# Design review: a nanobody against a Knr4/Smi1-like protein

The target was a Knr4/Smi1-like domain-containing protein from Lachnospiraceae, possibly a single domain of it. The site combined a helix bearing acidic and hydrophobic side chains, strands with exposed aromatic rings, and neighbouring loops.

Target sequence: MKEDIESKLSRFNKSTSEVLFHSEKYGDFDKYINEAISGEGFIGEDNYLLLWEKDEIEELNDAYETQEFLSDIILIGSDGGDMAYGINKNGDYIEVPFIGMDDSEVAVVAANFEELIMFVAKKD

Starting nanobody: EVQLVESGGGLVQAGGSLRLSCVASGITLTNFASAWYRQPPGNERDWVATIEFAVTRYADSVKGRFTVSRDNAKNTLYLQMNSLEPEDTATYYCWDGLHKIWGQGTLVTVSS

The two are predicted to dock like this:
Amino acid sequence: MKEDIESKLSRFNKSTSEVLFHSEKYGDFDKYINEAISGEGFIGEDNYLLLWEKDEIEELNDAYETQEFLSDIILIGSDGGDMAYGINKNGDYIEVPFIGMDDSEVAVVAANFEELIMFVAKKD
Amino acid sequence: EVQLVESGGGLVQAGGSLRLSCVASGITLTNFASAWYRQPPGNERDWVATIEFAVTRYADSVKGRFTVSRDNAKNTLYLQMNSLEPEDTATYYCWDGLHKIWGQGTLVTVSS
Repeated sequence: MKEDIESKLSRFNKSTSEVLFHSEKYGDFDKYINEAISGEGFIGEDNYLLLWEKDEIEELNDAYETQEFLSDIILIGSDGGDMAYGINKNGDYIEVPFIGMDDSEVAVVAANFEELIMFVAKKD
Repeated sequence: EVQLVESGGGLVQAGGSLRLSCVASGITLTNFASAWYRQPPGNERDWVATIEFAVTRYADSVKGRFTVSRDNAKNTLYLQMNSLEPEDTATYYCWDGLHKIWGQGTLVTVSS
């Protein structure tokens, strides 16, 4: 498991920023966001993962109007295209399309970063 | 026909500047993520910069020297490259995440 994850992350550039997330608008998520990894790159061979920097998250959630379409979710990144990743109020990772974004389209995909990486690696 | 076409590459002395353009046709660039990547000779394609709405992010190796922008009225993504170094030599590609398409590339050669 650990060795398999490390190979899948060989082309993923983890952020080294120490900037912390804090938001009155999304304040329930501060802990989860600050424990989450940010970065970008390819997972395994072909699957791109973009996890926004902490100081980008509020602006991008506002731009995508997340609170208008989703309940108790903050978005934290994407596949680089039209599938968003976020965190729900339980601290689980979710996936939802940007186009047609709605609570009914949300899927819980991982409970932690390692599971998210395994999920992304299996997408096709 | 649907395509992204990069231009503006060429030979430049170290310390110089270039502005790359990526014109989309057959599709419309949106506020979703668009990016620049580069492939140095004999190496894999590396991320350079991403723009998503007005939010820009850069690889550490280019921060402070490169600026990505997008002009939706012209359906064009730009990369302004300043203070170029020989290590910036690569074929530069634009990528549009919504449509998942790449351009054909434009070669940038930075001589010492």

Residues are numbered sequentially along each chain, without an antibody numbering scheme. All structures and changes in binding were computed, and none was checked by experiment.

## Phe32Trp and Gly97His

In the binder, Phe32 of CDR1 lay against target Tyr64, Phe98 and Ile99, while Gly97 of CDR3 grazed target Gly80 and Gly81. Enlarging both greatly reduced predicted binding relative to the starting design. Trp32 kept the same partners, and His97 hydrogen-bonded to the backbone of target Gly80. The added bulk may have fitted poorly, but neither mutation could be blamed separately.

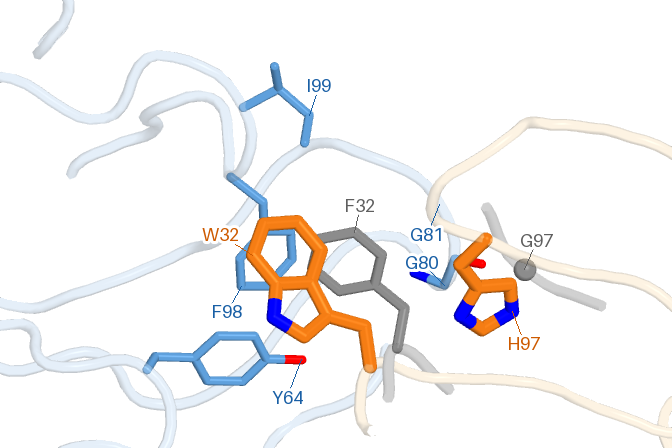
Phe32Trp and Gly97His near target Tyr64, Gly80, Gly81, Phe98 and Ile99, with old side chains gray, new ones orange and target residues blue. Here and below, any dashes link polar atoms that lie close in one sampled model; the text goes by what most predictions agree on, which may be fewer bonds.

## Glu52Leu and Trp95Gln

Binder Glu52, in CDR2, hydrogen-bonded to target Trp52 and Tyr64, and binder Trp95, in CDR3, rested on target Gly80. This mutant was far less likely to bind than the starting design, by the model, and could not be placed reliably. Leucine cannot make those hydrogen bonds and glutamine lacks tryptophan's broad ring, so either loss could have mattered.

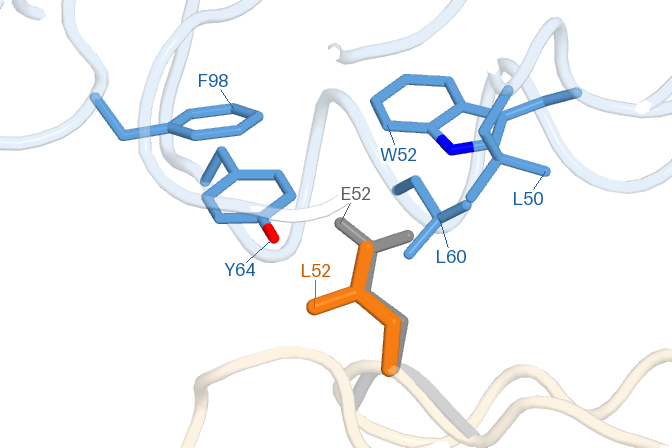
Glu52Leu, overlaid on the earlier design's pose, near target Trp52, Leu60 and Tyr64.

## Gly97Val

Binder Gly97, at the edge of target Gly80 and Gly81, received a small branched side chain. Predicted binding was reduced. Valine made fuller contact with both glycines, but it probably took up room needed for a close approach to that loop.

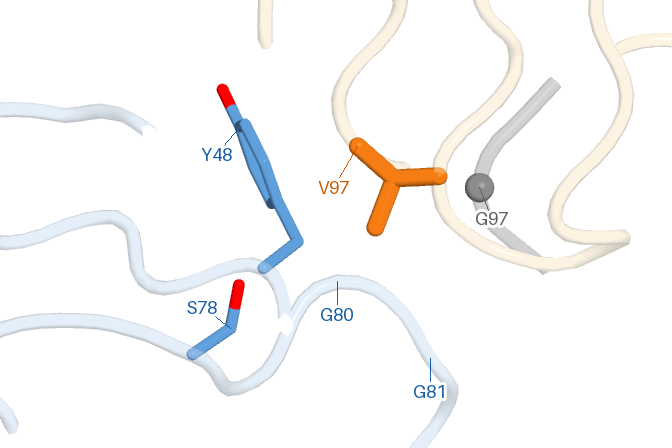
Gly97Val beside target Tyr48, Ser78, Gly80 and Gly81.

## Phe32Leu and Val55Ile

Binder Phe32 gave up its ring beside target Tyr64, Phe98 and Ile99. In CDR2, Val55 grew by one carbon against target Glu56, Glu59 and Leu60. The pair was expected to reduce affinity. Leu32 retained its neighbours, whereas Ile55 no longer touched target Glu59. A poorer fit at either position was plausible.

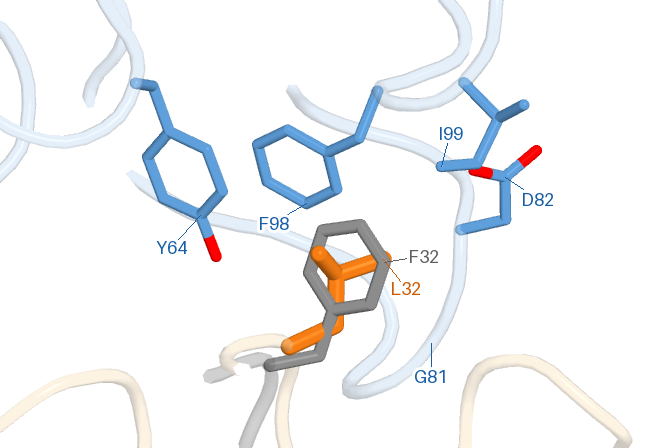
Phe32Leu among target Tyr64, Phe98 and Ile99.

## Gly97Thr

Threonine, shaped like valine but polar, replaced binder Gly97 where it brushed target Gly80 and Gly81. By the model, this mutant was less likely to bind than the starting design. Thr97 formed a hydrogen bond to the backbone of target Gly80, which apparently did not repay the cost of replacing glycine.

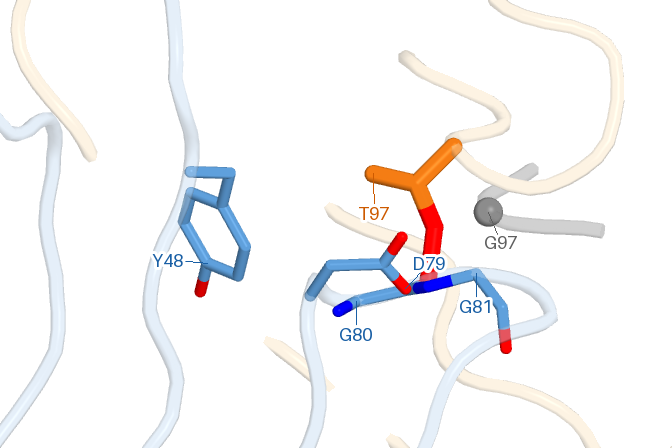
Gly97Thr next to target Tyr48, Asp79, Gly80 and Gly81.

## Phe53Ile

Binder Phe53, in CDR2, covered Ala63 and Tyr64 on the target helix. With isoleucine there, predicted binding was essentially unchanged, and the mutation was not kept. Ile53 touched the same residues, suggesting that another hydrophobic side chain could stand in. Binder Ala33 gained a backbone hydrogen bond to target Gly80, and binder Trp95 reached target Tyr48, without evident benefit.

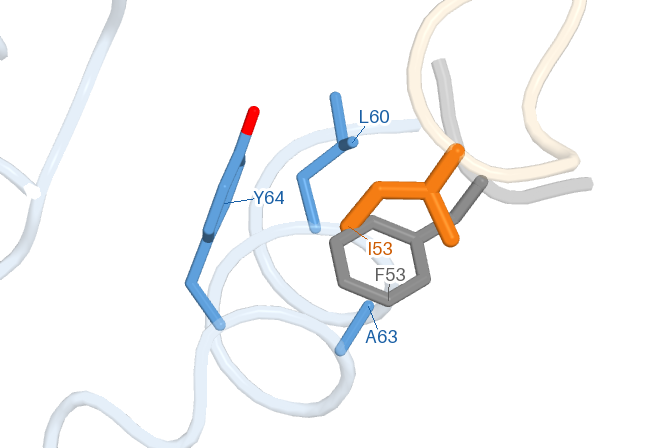
Phe53Ile against target Leu60, Ala63 and Tyr64.

## Gly97Trp

Binder Gly97, in faint contact with target Gly80 and Gly81, became tryptophan. The mutation was expected to reduce affinity sharply, leaving the starting design as the best design so far. No dependable bound structure emerged. The larger penalty than with valine or threonine suggested a shortage of space.

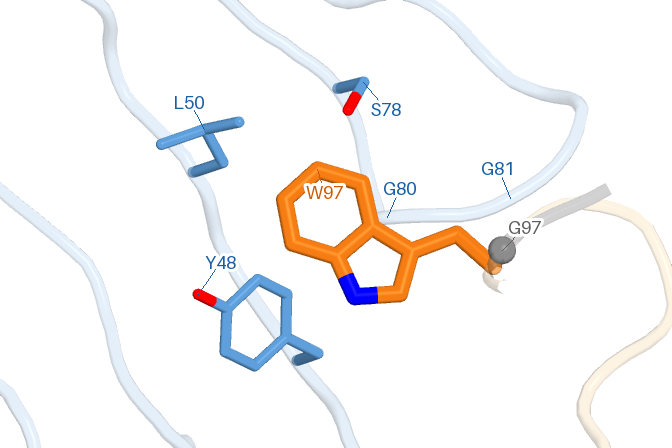
Gly97Trp with target Tyr48, Leu50, Ser78, Gly80 and Gly81.

## Phe53Tyr and Arg57Lys

Two conservative mutations were made in CDR2. Binder Phe53 had touched target Ala63 and Tyr64, and binder Arg57 had formed salt bridges with target Glu53 and Glu56. Predicted binding was improved, and this mutant became the best design so far.

Tyr53 also reached target Leu60, while Lys57 lay against both glutamates but bridged only to target Glu53. The Ala33 backbone bond and Trp95 contact seen with Phe53Ile appeared again. Tyrosine may have suited a partly exposed helix by covering it with a ring while presenting a polar tip, though this pair alone could not assign the credit.

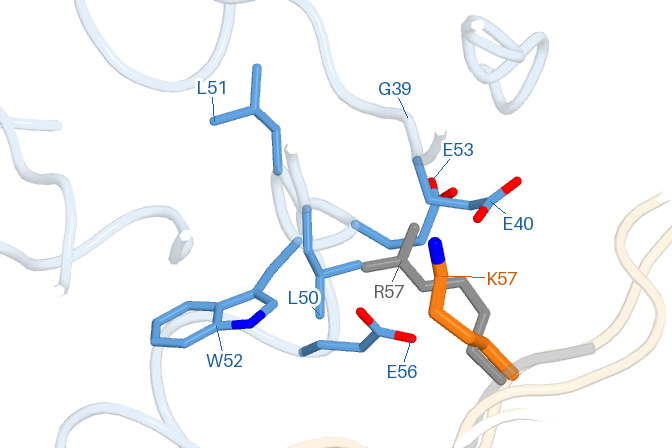
Arg57Lys near target Trp52, Glu53 and Glu56.

## Tyr53His and Trp95Gln

In the new background, binder Tyr53 covered target Leu60, Ala63 and Tyr64, and binder Trp95 lay against target Phe42 and Tyr48. Replacing both made the nanobody much less likely to bind, by the model. Its position on the target was uncertain. The smaller, more polar side chains probably gave up hydrophobic packing at one or both patches.

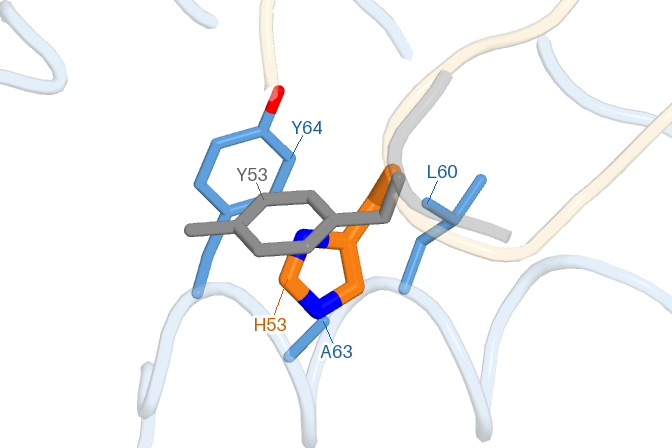
Tyr53His, superimposed on the earlier design's pose, beside target Leu60, Ala63 and Tyr64.

## Phe32Ser and Gly97Leu

Binder Phe32 now sat among target Tyr64, Gly81, Asp82, Phe98 and Ile99, while binder Gly97 still skimmed target Gly80 and Gly81. Predicted binding of the double mutant was greatly reduced, with no trustworthy complex to inspect. Serine may have left a hydrophobic gap, although the earlier results at position 97 suggested that leucine could have been harmful by itself.

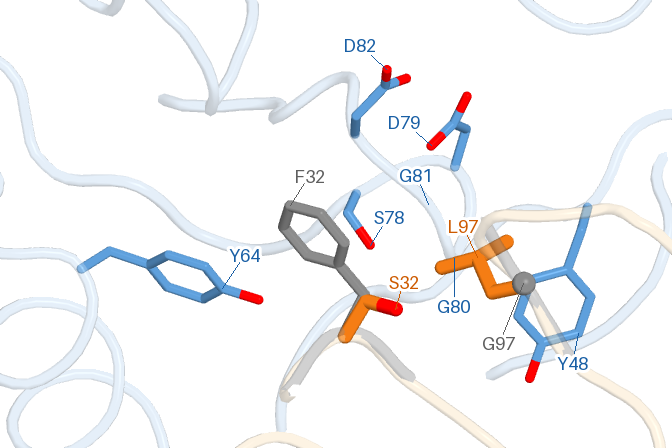
Phe32Ser and Gly97Leu, placed on the earlier design's pose, near target Tyr64, Gly80, Gly81 and Asp82.

## Tyr53Asp and Val55Ile

Both binder residues faced the target helix, Tyr53 at target Leu60, Ala63 and Tyr64, and Val55 at target Glu56, Glu59 and Leu60. These mutations were expected to reduce affinity greatly. Ile55 kept its partners, but Asp53 scarcely reached the helix, and binder Glu52 lost its packing against target Leu60 and Tyr64. A short carboxylate on a hydrophobic patch near acidic residues seemed the likelier cause, though it was not tested alone.

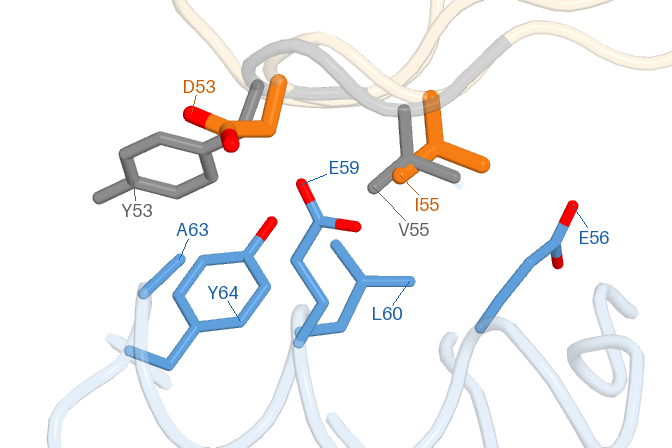
Tyr53Asp and Val55Ile along target Glu56, Glu59, Leu60, Ala63 and Tyr64.

## Tyr53Phe

This reversion removed only the hydroxyl from binder Tyr53, over target Leu60, Ala63 and Tyr64, and left Lys57 in place. Predicted binding was reduced, indicating that tyrosine itself contributed. Phe53 had the same neighbours, but binder Ala33 lost its backbone bond to target Gly80, and binder Trp95 lost contact with target Phe42. The hydroxyl had no identified partner and may have acted by altering how the nanobody was seated.

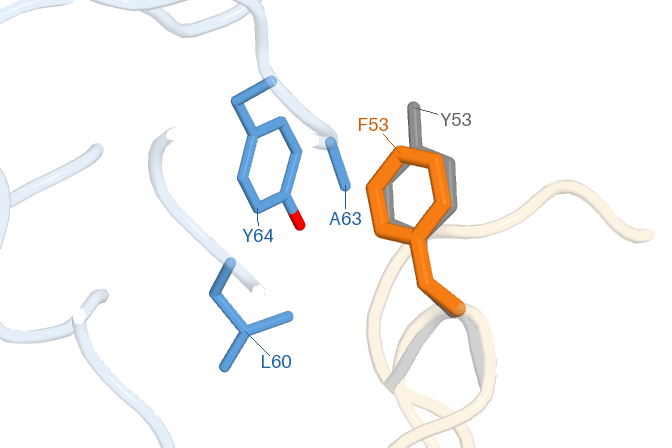
Tyr53Phe over target Leu60, Ala63 and Tyr64.

## Ala33Ile and Glu52Tyr

Binder Ala33, in CDR1, touched target Gly80 and bonded to its backbone, while binder Glu52 hydrogen-bonded to target Trp52 and Tyr64. With both enlarged, the mutant was far less likely to bind, by the model. No convincing bound arrangement was found. Crowding at either position, or loss of the carboxylate, could have been responsible.

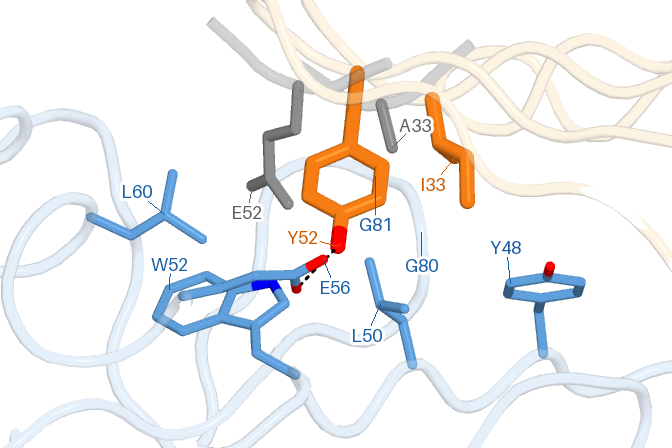
Ala33Ile and Glu52Tyr near target Leu50, Trp52, Leu60 and Gly80.

## Thr56Val

Binder Thr56, in CDR2, made only marginal contact with target Glu56. Exchanging its hydroxyl for a methyl group reduced predicted binding. Val56 remained just as peripheral, so the local contacts did not explain the result. The backbone bond between binder Ala33 and target Gly80 disappeared, hinting at an indirect shift.

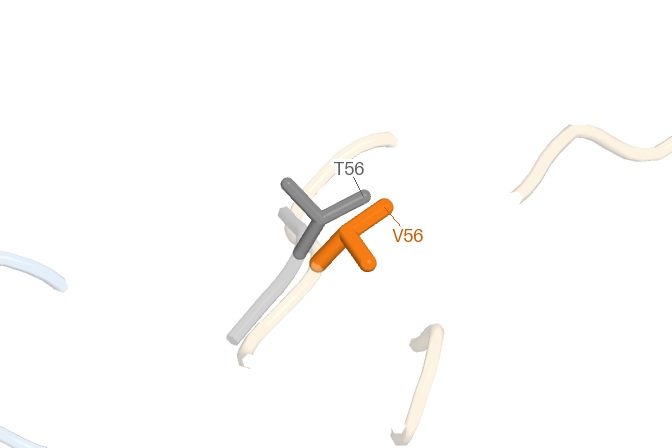
Thr56Val, with no target residue near enough to be drawn.

## Asn31Gln and Gly97Tyr

Binder Asn31, in CDR1, lightly touched target Tyr64, as binder Gly97 did target Gly80 and Gly81. Mutating both was expected to reduce affinity severely, and the complex could not be modelled with confidence. Tyrosine probably crowded the target loop, in keeping with the other mutations of Gly97. The effect of Gln31 remained unknown.

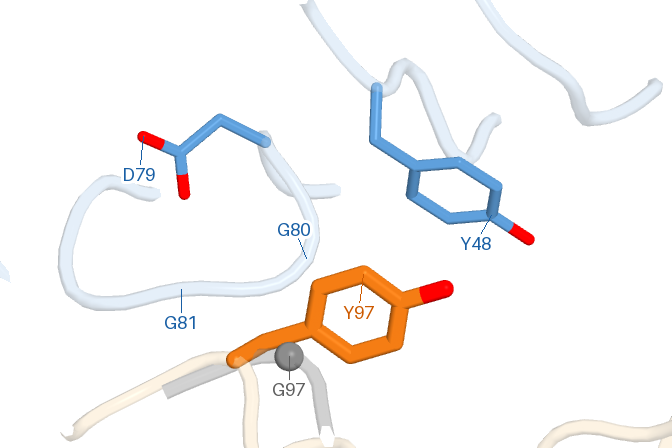
Gly97Tyr beside target Tyr48, Asp79, Gly80 and Gly81.

## Glu52Asp and Tyr53Thr

Binder Glu52 lay against target Trp52, Leu60 and Tyr64, hydrogen-bonding to both aromatics, and binder Tyr53 covered target Leu60, Ala63 and Tyr64. Shortening both left predicted binding much reduced. Asp52 kept the hydrogen bonds but lost the packing, while Thr53 touched the same residues as tyrosine. Preserved charge and hydrogen bonds apparently could not make up for smaller side chains across this pair.

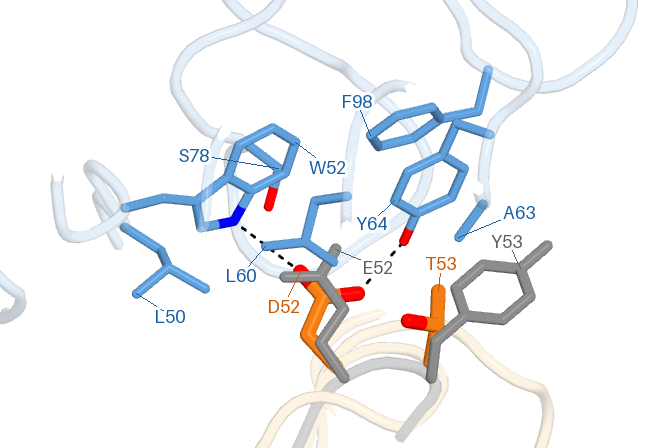
Glu52Asp and Tyr53Thr with target Trp52, Leu60, Ala63 and Tyr64.

## Lys57Phe

Binder Lys57 ran alongside target Glu53 and Glu56, forming a salt bridge with the former. With an uncharged ring in its place, the mutant was more likely to bind than the best design so far, by the model, and it was kept.

Phe57 still touched both glutamates and added target Trp52. Binder Glu52 gained contact with target Leu50 and a hydrogen bond to target Ser78, while losing its packing against target Trp52 and Leu60. Binder Phe32 lost contact with target Tyr64. Aromatic packing probably outweighed the salt bridge, since charge pairs exposed to water often contribute little.

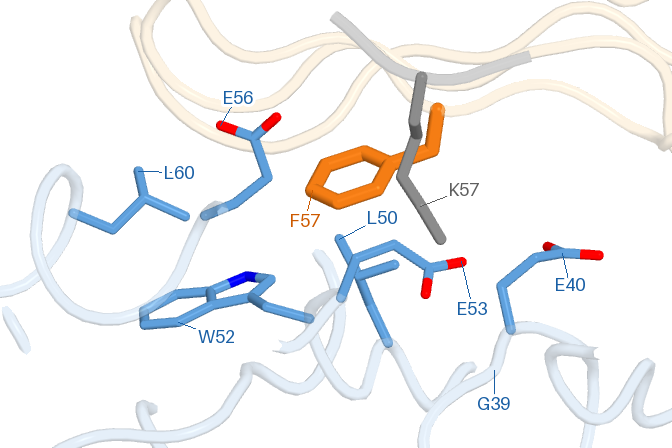
Lys57Phe near target Leu50, Trp52, Glu53 and Glu56.

## The final design: Phe53Tyr and Arg57Phe

The best design overall differed from the start by Phe53Tyr and Arg57Phe, the latter reached by way of lysine. Its predicted binding was greatly improved over the starting nanobody, and its interface was modelled with confidence.

Final sequence: EVQLVESGGGLVQAGGSLRLSCVASGITLTNFASAWYRQPPGNERDWVATIEYAVTFYADSVKGRFTVSRDNAKNTLYLQMNSLEPEDTATYYCWDGLHKIWGQGTLVTVSS

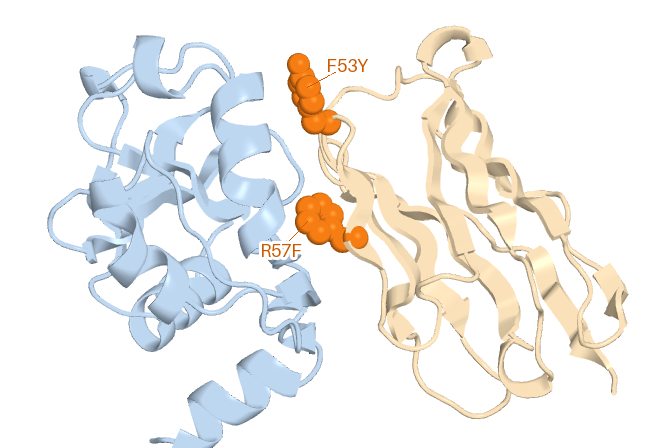
The final complex, with the target pale blue, the binder pale orange and the side chains from Phe53Tyr and Arg57Phe as orange spheres.

## What this target wants from a binder

The predictions favored aromatic side chains in CDR2: tyrosine at binder position 53 over target Ala63 and Tyr64, and phenylalanine at 57 against target Trp52, despite the surrounding acidic residues. They also favored keeping the small, flexible glycine at binder position 97. Every replacement there, alone or paired, reduced predicted binding, even when it added a hydrogen bond.

Retained residues carried the rest of the modelled interface. Binder Glu52 hydrogen-bonded to target Trp52 and Ser78, and binder Ala33 to the backbone of target Gly80. Binder Phe32 met target Phe98 and Ile99, Val55 met target Leu60, Trp95 met target Phe42 and Tyr48, and Leu98 met target Gly81 and Asp82. Framework residues Tyr37, Trp47, Thr50 and Trp102 together covered target Glu40, Phe42 and Tyr48.

More tentatively, because the evidence came from double mutants, the predictions favored keeping the binder's Phe32 and Trp95 rings, a full-length glutamate at 52, and compact residues at 33 and 55, while avoiding smaller polar residues at 53. They also favored leaving binder Thr56 alone, although it hardly reached the target.